The target was a DUF4160 domain-containing protein from Hyphomicrobiales.

Target sequence: MPTIAIVDGIRIVIFFNDHDPPHFHGFLAEHRMRIDIAAVRSMDGGGTSAAERKLLAWTQEHRETLLAAWSDAQAGRTPRRIR

Starting minibinder sequence: GGGEGEEDLNLSEDDKDFLANIIGNAKYKHEETGIKALKDLAIRAEKELKDGKLSLRKMLRYMEEADKSFTPKDKKHKEQFEKVIELVKKRIAQ

Computed backbone of the complex, before any changes:
């Protein structure tokens, strides 16, 4: 499964034509995380683990590029990578 | 598929990434929904992609087979899956 980024070992994925709101998935071993890009918030409703706090900070820094990658995926283009 | 349906196995790197994303999504959606056809699709397609035997047209056929396995109560998941089918068709047509 191709990633658009790796953030401290967390693999970041945006799936083609996924449901609104714009979001990405983070995978770290057995953990699955979903982050609302526009709101910069966890979608899973749990507490904020260290991994989630790192993703939220990273999301804040890359918000516009992540929204563009979401738009790529909605259009059927491979989502742009984020460094 | 029949005789004239020979698949083009000459995938670009972008086409491989596109198919790998769809396979990963099918695995994830199976975890959420329990729809066995999504798991079966992902297993077969992943093996063939790794073996260099998957094409866009083969993937389309596999997805259309899986689409028939949705029940009426899974309509929203079926509709979303069908949108991904349309992306595969669009890429074939380029």
């Amino acid at each position: 499964m191709p990633t658009i980024a790796i953030v401290d070992g967390i693999r970041i994925v945006i799936f083609f034509n996924d449901h609104d709101p714009p979001h990405f998935h983070g995978f770290l071993a057995e953990h699955r995380m979903r982050i609302d890009i526009a709101a910069v918030r966890s979608m899973d409703g749990g507490g904020t683990s260290a991994a989630e706090r790192k993703l939220l900070a990273w999301t804040q820094e890359h918000r516009e590029t992540l929204l563009a990658a979401w738009s790529d995926a909605q259009a059927g283009r491979t989502p742009r990578r984020i460094r | 598929g029949g005789g004239e349906g020979e698949e083009d196995l000459n995938l670009s790197e972008d086409d491989k990434d596109f198919l790998a994303n769809i396979i990963g999504n099918a695995k994830y959606k199976h975890e959420e929904t329990g729809i066995k056809a999504l798991k079966d699709l992902a297993i077969r397609a992943e093996k063939e992609l790794k073996d260099g035997k998957l094409s866009l047209r083969k993937m389309l056929r596999y997805m259309e087979e899986a689409d028939k396995s949705f029940t009426p109560k899974d309509k929203k998941h079926k509709e979303q899956f069908e949108k991904v089918i349309e992306l595969v068709k669009k890429r074939i047509a380029q």

All structures and mutational effects described here were computed, and none was measured experimentally.

## Step 1: Positions 80 and 87

Applied to the starting design, p.Gln80Arg+p.Leu87Phe gave a predicted gain in binding. Both sites lay in binder helix 4. Arg80 retained the glutamine's contacts with target Asn17 and His19 and added hydrogen bonds, including one to the Asp18 backbone. Phe87, like the leucine, packed against target Phe16, Asn17 and Gly76, but also reached Ala75. A longer hydrogen-bond donor and a broader hydrophobic face plausibly suited these loops, although their contributions could not be separated. This variant became the current lead.

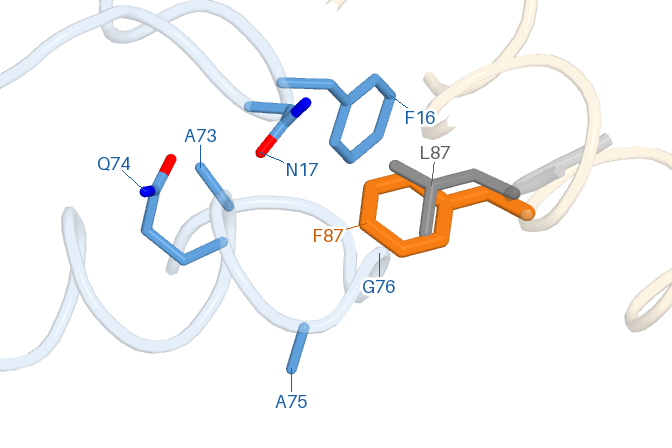
Binder p.Leu87Phe near target Phe16, Asn17, Ala75 and Gly76, with the old side chain gray, the new one orange and target residues blue. Each close-up shows one of several predicted models, with close polar atoms joined by dashes; some don't hold up in repeat predictions, and the text doesn't count them.

## Step 2: Positions 22 and 58

The variant p.Ile22Leu+p.Lys58Arg underperformed the current lead by a wide margin in silico and was discarded. In helix 1, leucine preserved the isoleucine's packing against target Phe16, while position 58 in helix 3 made no persistent target contact with either side chain. One hydrogen bond was lost elsewhere and another gained, which hardly explained so large an effect.

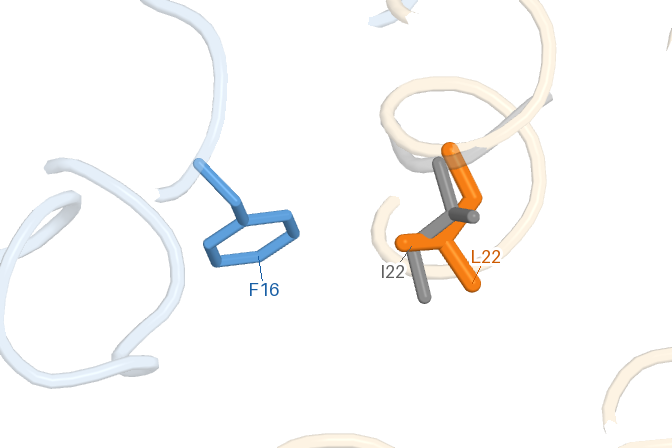
Binder p.Ile22Leu beside target Phe16.

## Step 3: Positions 24 and 87

Introducing p.Gly24Glu+p.Phe87Gln was predicted to impair binding, so the current lead stood. Glu24, in helix 1, turned a marginal contact with target Phe15 into packing and formed a salt bridge with Arg11. Gln87, however, kept only Gly76 of the phenylalanine's partners, and binder Arg80 lost its hydrogen bonds to target Asn17. The lost hydrophobic packing may have outweighed the new ion pair.

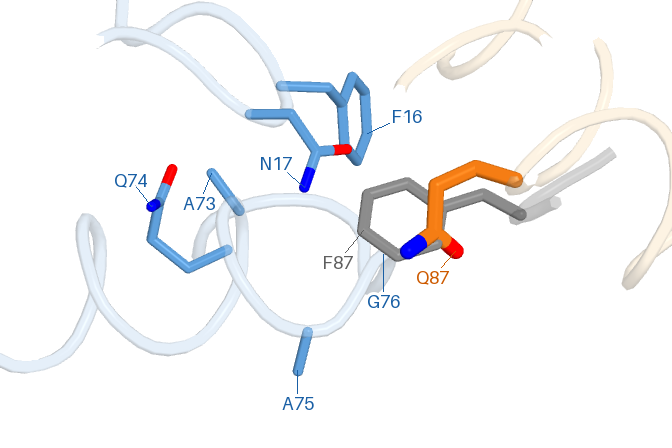
Binder p.Phe87Gln near target Phe16, Asn17, Ala75 and Gly76.

## Step 4: Positions 22, 76 and 77

A large predicted loss followed p.Ile22Leu+p.Lys76Asp+p.His77Asp, which was set aside. Leu22 again packed against target Phe16. In helix 4, Asp76 remained clear of the target and Asp77 only grazed its His19; elsewhere, binder Tyr28 lost target Phe27. The leucine shared with step 2 was a suspect, perhaps because its different branching altered helix packing, but the contacts offered little explanation.

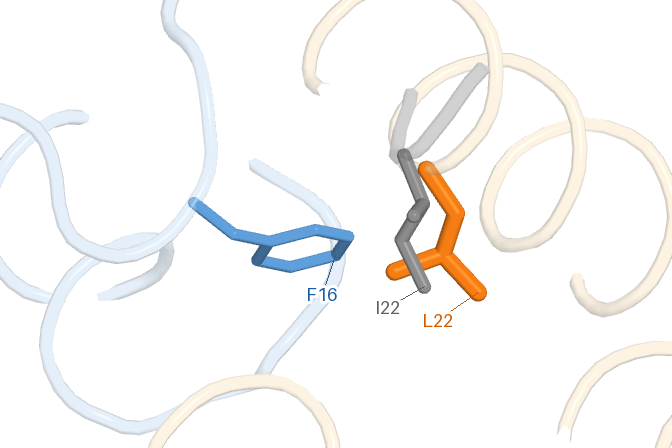
Binder p.Ile22Leu next to target Phe16.

## Step 5: Positions 21, 25 and 83

With p.Asn21Glu+p.Asn25Glu+p.Lys83Asp, the design was expected to be a much weaker binder and was dropped. No binding mode could be modelled reliably. In the current lead, Asn21 of helix 1 hydrogen-bonded to the backbone of target Ile14 and Phe16, Asn25 lay against Phe15, and Lys83 of helix 4 against Asn17. Carboxylates cannot normally donate hydrogen bonds as an amide does, and were probably costly to bury beside aromatic rings.

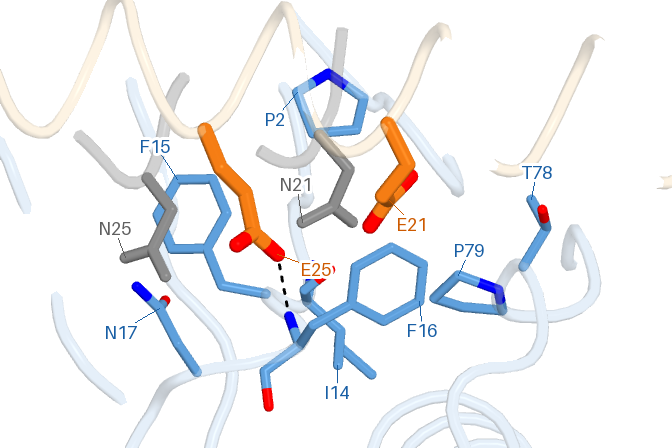
Binder p.Asn21Glu and p.Asn25Glu near target Pro2, Ile14, Phe15 and Phe16.

## Step 6: Positions 17, 76 and 77

The combination p.Asp17Ala+p.Lys76Asp+p.His77Asp outperformed the current lead in silico and replaced it. Ala17, in helix 1, gave up the aspartate's salt bridge with target Arg81 and only brushed Pro2 and Thr78. Asp76 and Asp77 again made little or no contact, and binder Lys29 lost its salt bridge with target Asp18. The contacts thus did not explain the gain, though alanine's helix propensity may have helped. Because both new aspartates had also appeared in step 4, that earlier loss now pointed more firmly to Leu22.

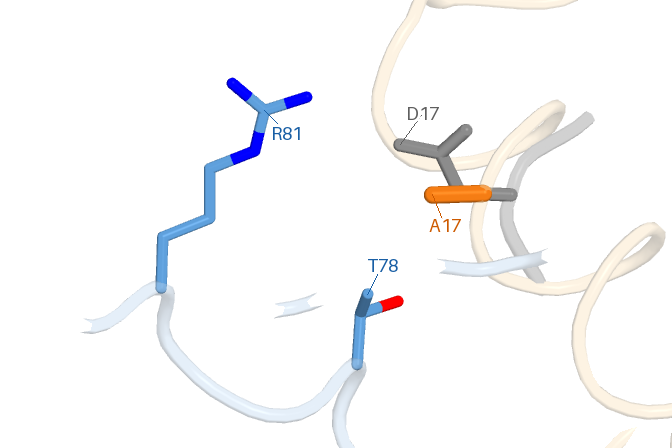
Binder p.Asp17Ala near target Thr78 and Arg81.

## Step 7: Positions 18, 29 and 87

Binding was predicted to be severely impaired by p.Phe18Arg+p.Lys29Met+p.Phe87Glu, and the current lead was kept. In helix 1, Arg18 still packed against target Phe16 and added a hydrogen bond to the Gly76 backbone, while Met29 lost the lysine's faint contacts. Glu87 held only target Gly76, and binder Arg80 lost its hydrogen bonds to target Asn17, echoing step 3. Exchanging two rings for charges probably left target Phe16 in an unsuitable environment.

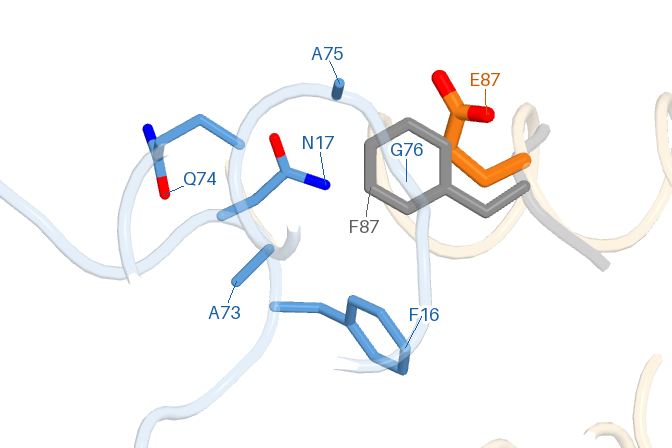
Binder p.Phe87Glu near target Phe16, Ala75 and Gly76.

## Step 8: Positions 29 and 31

The pair p.Lys29Gly+p.Glu31Lys produced a large predicted loss and was rejected. Its placement on the target was uncertain. Binder Glu31, in helix 1, had formed a salt bridge with target Arg32, so lysine would have opposed a like charge. Lys29 had only skimmed target Asp18 and His19, but glycine there may have destabilized the helix.

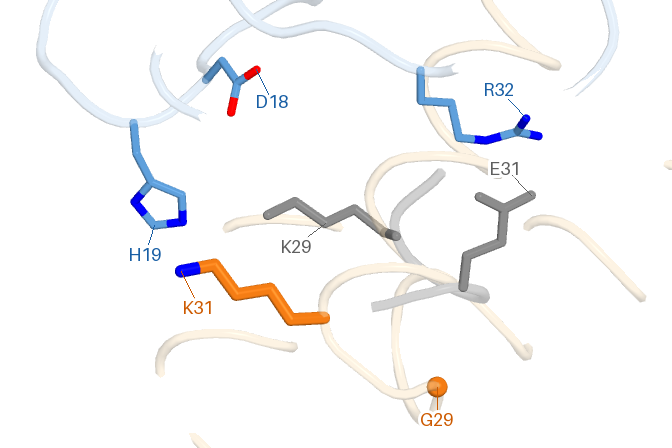
Binder p.Lys29Gly and p.Glu31Lys, laid onto the earlier design's pose, near target Asp18, His19 and Arg32.

## Step 9: Positions 32 and 80

In silico, p.Glu32Tyr+p.Arg80Asp underperformed badly, leaving the current lead in place. No dependable complex emerged. Binder Glu32, in helix 1, had made no lasting target contact, whereas Arg80 had hydrogen-bonded to target Asn17, Asp18 and His19. A short acid beside target Asp18, lacking a side-chain donor, seemed the likelier cause.

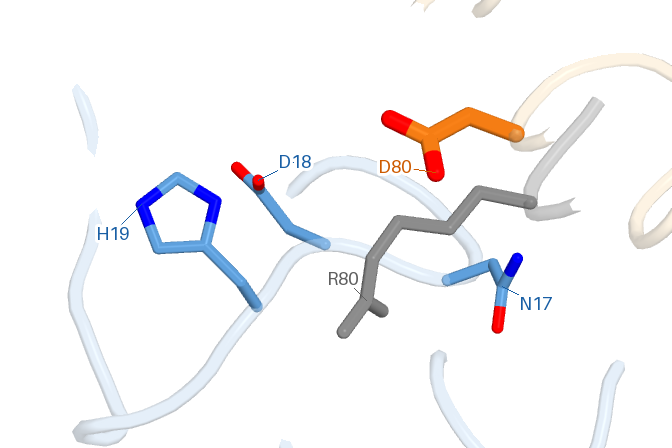
Binder p.Arg80Asp near target Asn17, Asp18 and His19.

## Step 10: Positions 31 and 80

A far weaker binder was expected from p.Glu31Pro+p.Arg80Val, which was not retained. Pro31 abolished the salt bridge with target Arg32 and may have distorted helix 1, where Tyr28 lost target Phe15. Val80 still packed against target His19 and bonded to Asn17 through its own backbone, but could not make the arginine's side-chain hydrogen bonds. Either mutation could have been responsible.

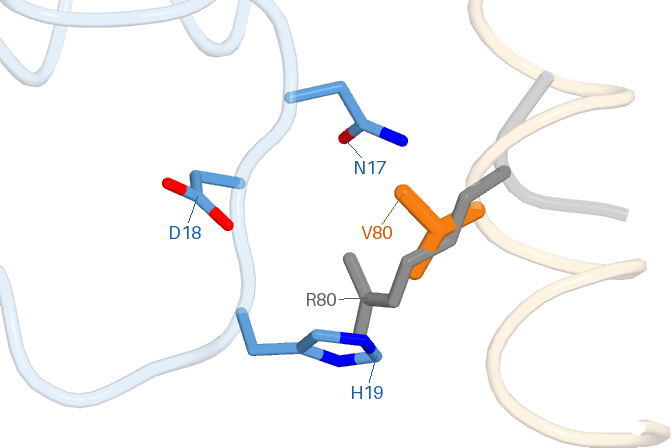
Binder p.Arg80Val near target Asn17, Asp18 and His19.

## Step 11: Positions 25 and 87

For p.Asn25Trp+p.Phe87Met the result was a predicted loss, and the current lead remained. Trp25 packed against target Phe15 as asparagine had, gaining no partner despite its bulk. Met87 kept target Phe16 and Gly76 but missed Ala75. A flexible chain may have filled this site less well than a ring, although the tryptophan could also have contributed.

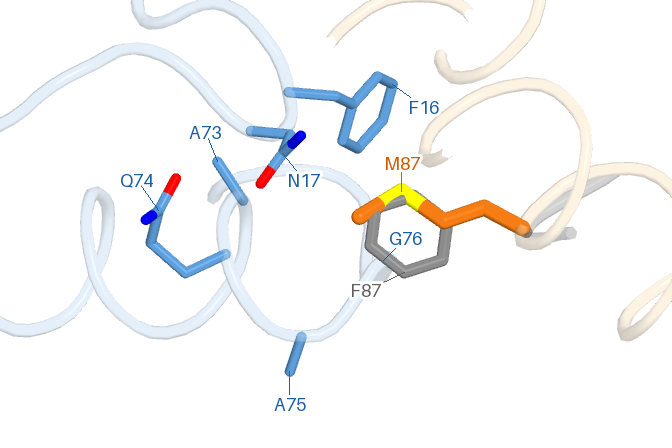
Binder p.Phe87Met near target Phe16, Ala75 and Gly76.

## Step 12: Positions 20, 24 and 80

The variant p.Ala20Gly+p.Gly24Met+p.Arg80Gln performed on a par with the current lead in silico and did not displace it. In helix 1, Gly20 lost most of the alanine's contact with target Pro2, while Met24 spread across Pro2, Val13, Phe15 and Phe27. Gln80 kept hydrogen bonds to target Asn17 and His19 but not Asp18. The added hydrophobic packing may have offset the two losses.

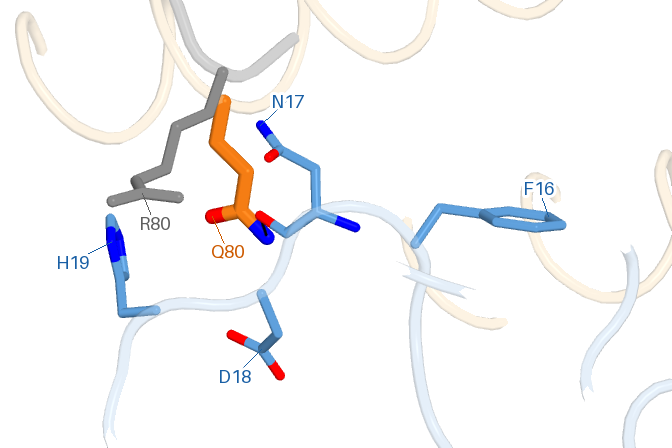
Binder p.Arg80Gln near target Asn17, Asp18 and His19.

## Step 13: Positions 18 and 31

The mutations p.Phe18Tyr+p.Glu31Asp were predicted to impair binding greatly and were discarded. With no reliable model of the complex, explanations remained tentative. Binder Phe18 had packed against target Phe16, where an added hydroxyl might have been hard to accommodate, and the shorter Asp31 might have fallen short of target Arg32.

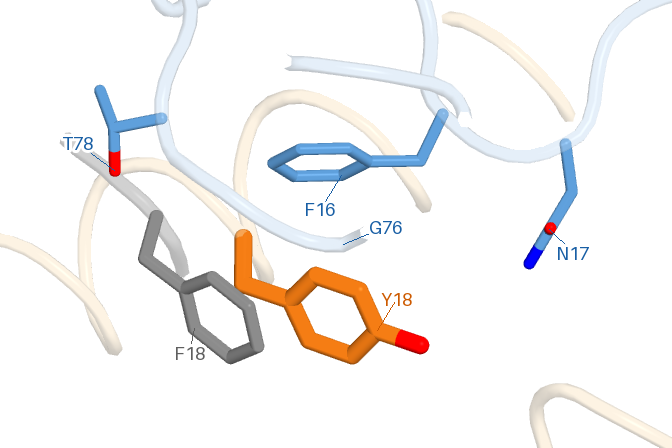
Binder p.Phe18Tyr near target Phe16, Asn17, Gly76 and Thr78.

## Step 14: Positions 21 and 91

A steep predicted loss accompanied p.Asn21Trp+p.Arg91Ser, so the current lead was unchanged. Trp21 kept a hydrogen bond to the target Ile14 backbone and reached Pro79, but lost the asparagine's bond to Phe16 and its packing against Phe15. Ser91, in helix 4, gave up only glancing contacts with target Gly76 and Thr78. Together with step 5, this suggested that position 21 needed a compact amide able to both donate and accept hydrogen bonds.

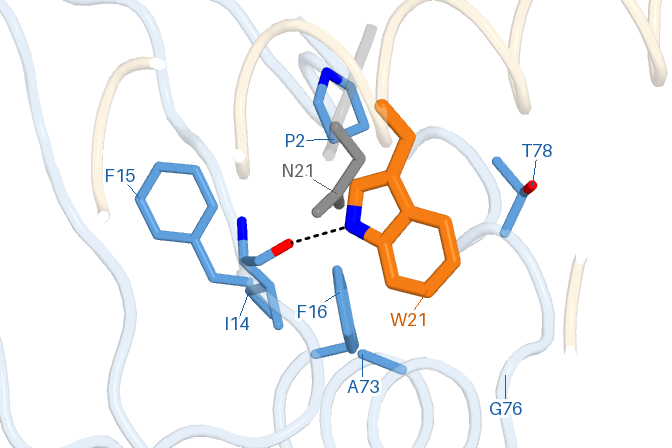
Binder p.Asn21Trp near target Pro2, Ile14, Phe15 and Phe16.

## Step 15: Positions 18, 28 and 91

The design carrying p.Phe18Leu+p.Tyr28Asp+p.Arg91Leu was expected to bind far more weakly and was abandoned. It could not be placed on the target with confidence. Binder Tyr28, in helix 1, had rested on target Phe15, His25 and Phe27, an aromatic patch poorly suited to aspartate. Leu18 also removed a ring beside target Phe16, whereas the replaced Arg91 had been peripheral.

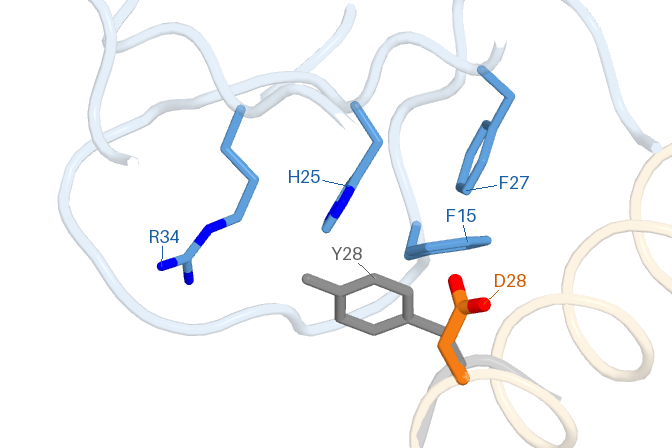
Binder p.Tyr28Asp, laid onto the earlier design's pose, near target Phe15, His25 and Phe27.

## Step 16: Positions 20, 29 and 77

The set p.Ala20Asp+p.Lys29Pro+p.Asp77Thr heavily underperformed in silico and was not carried forward. The binding mode was unresolved. Asp20 put a charge where alanine had packed against target Pro2, and Pro29 probably disrupted helix 1. Binder Asp77 had scarcely met the target, making its replacement a less obvious cause.

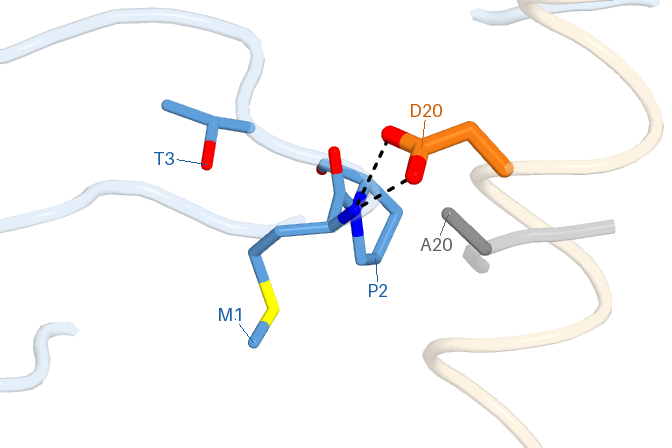
Binder p.Ala20Asp near target Met1, Pro2 and Thr3.

## Step 17: Positions 24 and 28

Predicted binding was essentially unchanged by p.Gly24Leu+p.Tyr28Phe, and the current lead was retained. Leu24 packed against target Val13, Phe15 and Phe27, while Phe28 kept Phe15 and His25 but exchanged Phe27 for Arg34. Binder Lys29 and Glu32 gained salt bridges with target Asp18 and Arg34, respectively, but Arg80 lost hydrogen bonds to the target backbone. These shifts may have cancelled out.

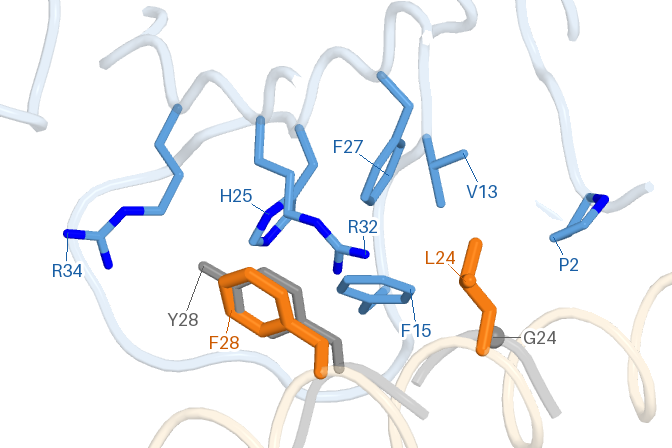
Binder p.Tyr28Phe and p.Gly24Leu near target Val13, Phe15, His25, Phe27 and Arg34.

## The resulting design

The best design came from step 6 and carried p.Asp17Ala+p.Lys76Asp+p.His77Asp+p.Gln80Arg+p.Leu87Phe. It was predicted to bind better than the starting design, through a confidently modelled interface.

Final sequence: GGGEGEEDLNLSEDDKAFLANIIGNAKYKHEETGIKALKDLAIRAEKELKDGKLSLRKMLRYMEEADKSFTPKDKDDKERFEKVIEFVKKRIAQ

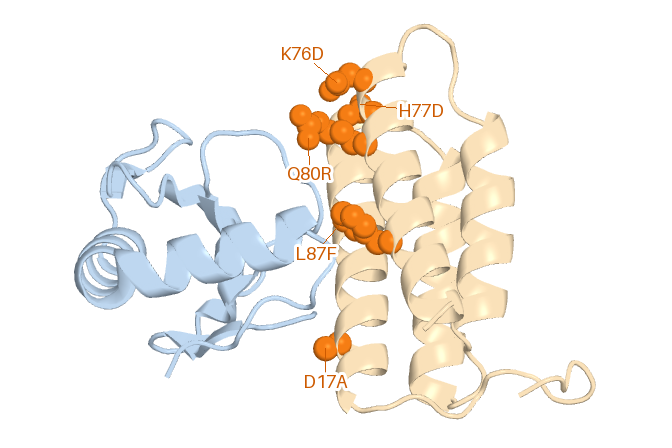
The final complex, with the target pale blue, the binder pale orange and side chains differing from the start as orange spheres.

Although no mutation was tested alone, the predictions favored an interface built from binder helices 1 and 4. Target Phe16 was best served by hydrophobic neighbors, notably binder Phe18, Ile22 and Phe87, and the patch of target Phe15, His25 and Phe27 by an aromatic ring at binder position 28. The preferred polar contacts were binder Asn21 on the backbone of target Ile14 and Phe16, a long donor such as Arg80 on the loop from target Asn17 to His19, and binder Glu31 opposite target Arg32. Binder position 24 accepted methionine or leucine without a net gain.

The predictions disfavored variants with acids at binder positions 20, 21, 25, 28, 80 or 87, bulk at 21, leucine at 22, or proline in helix 1. Additional salt bridges did not reliably help, and preserving the aromatic packing and backbone hydrogen bonds appeared to matter more.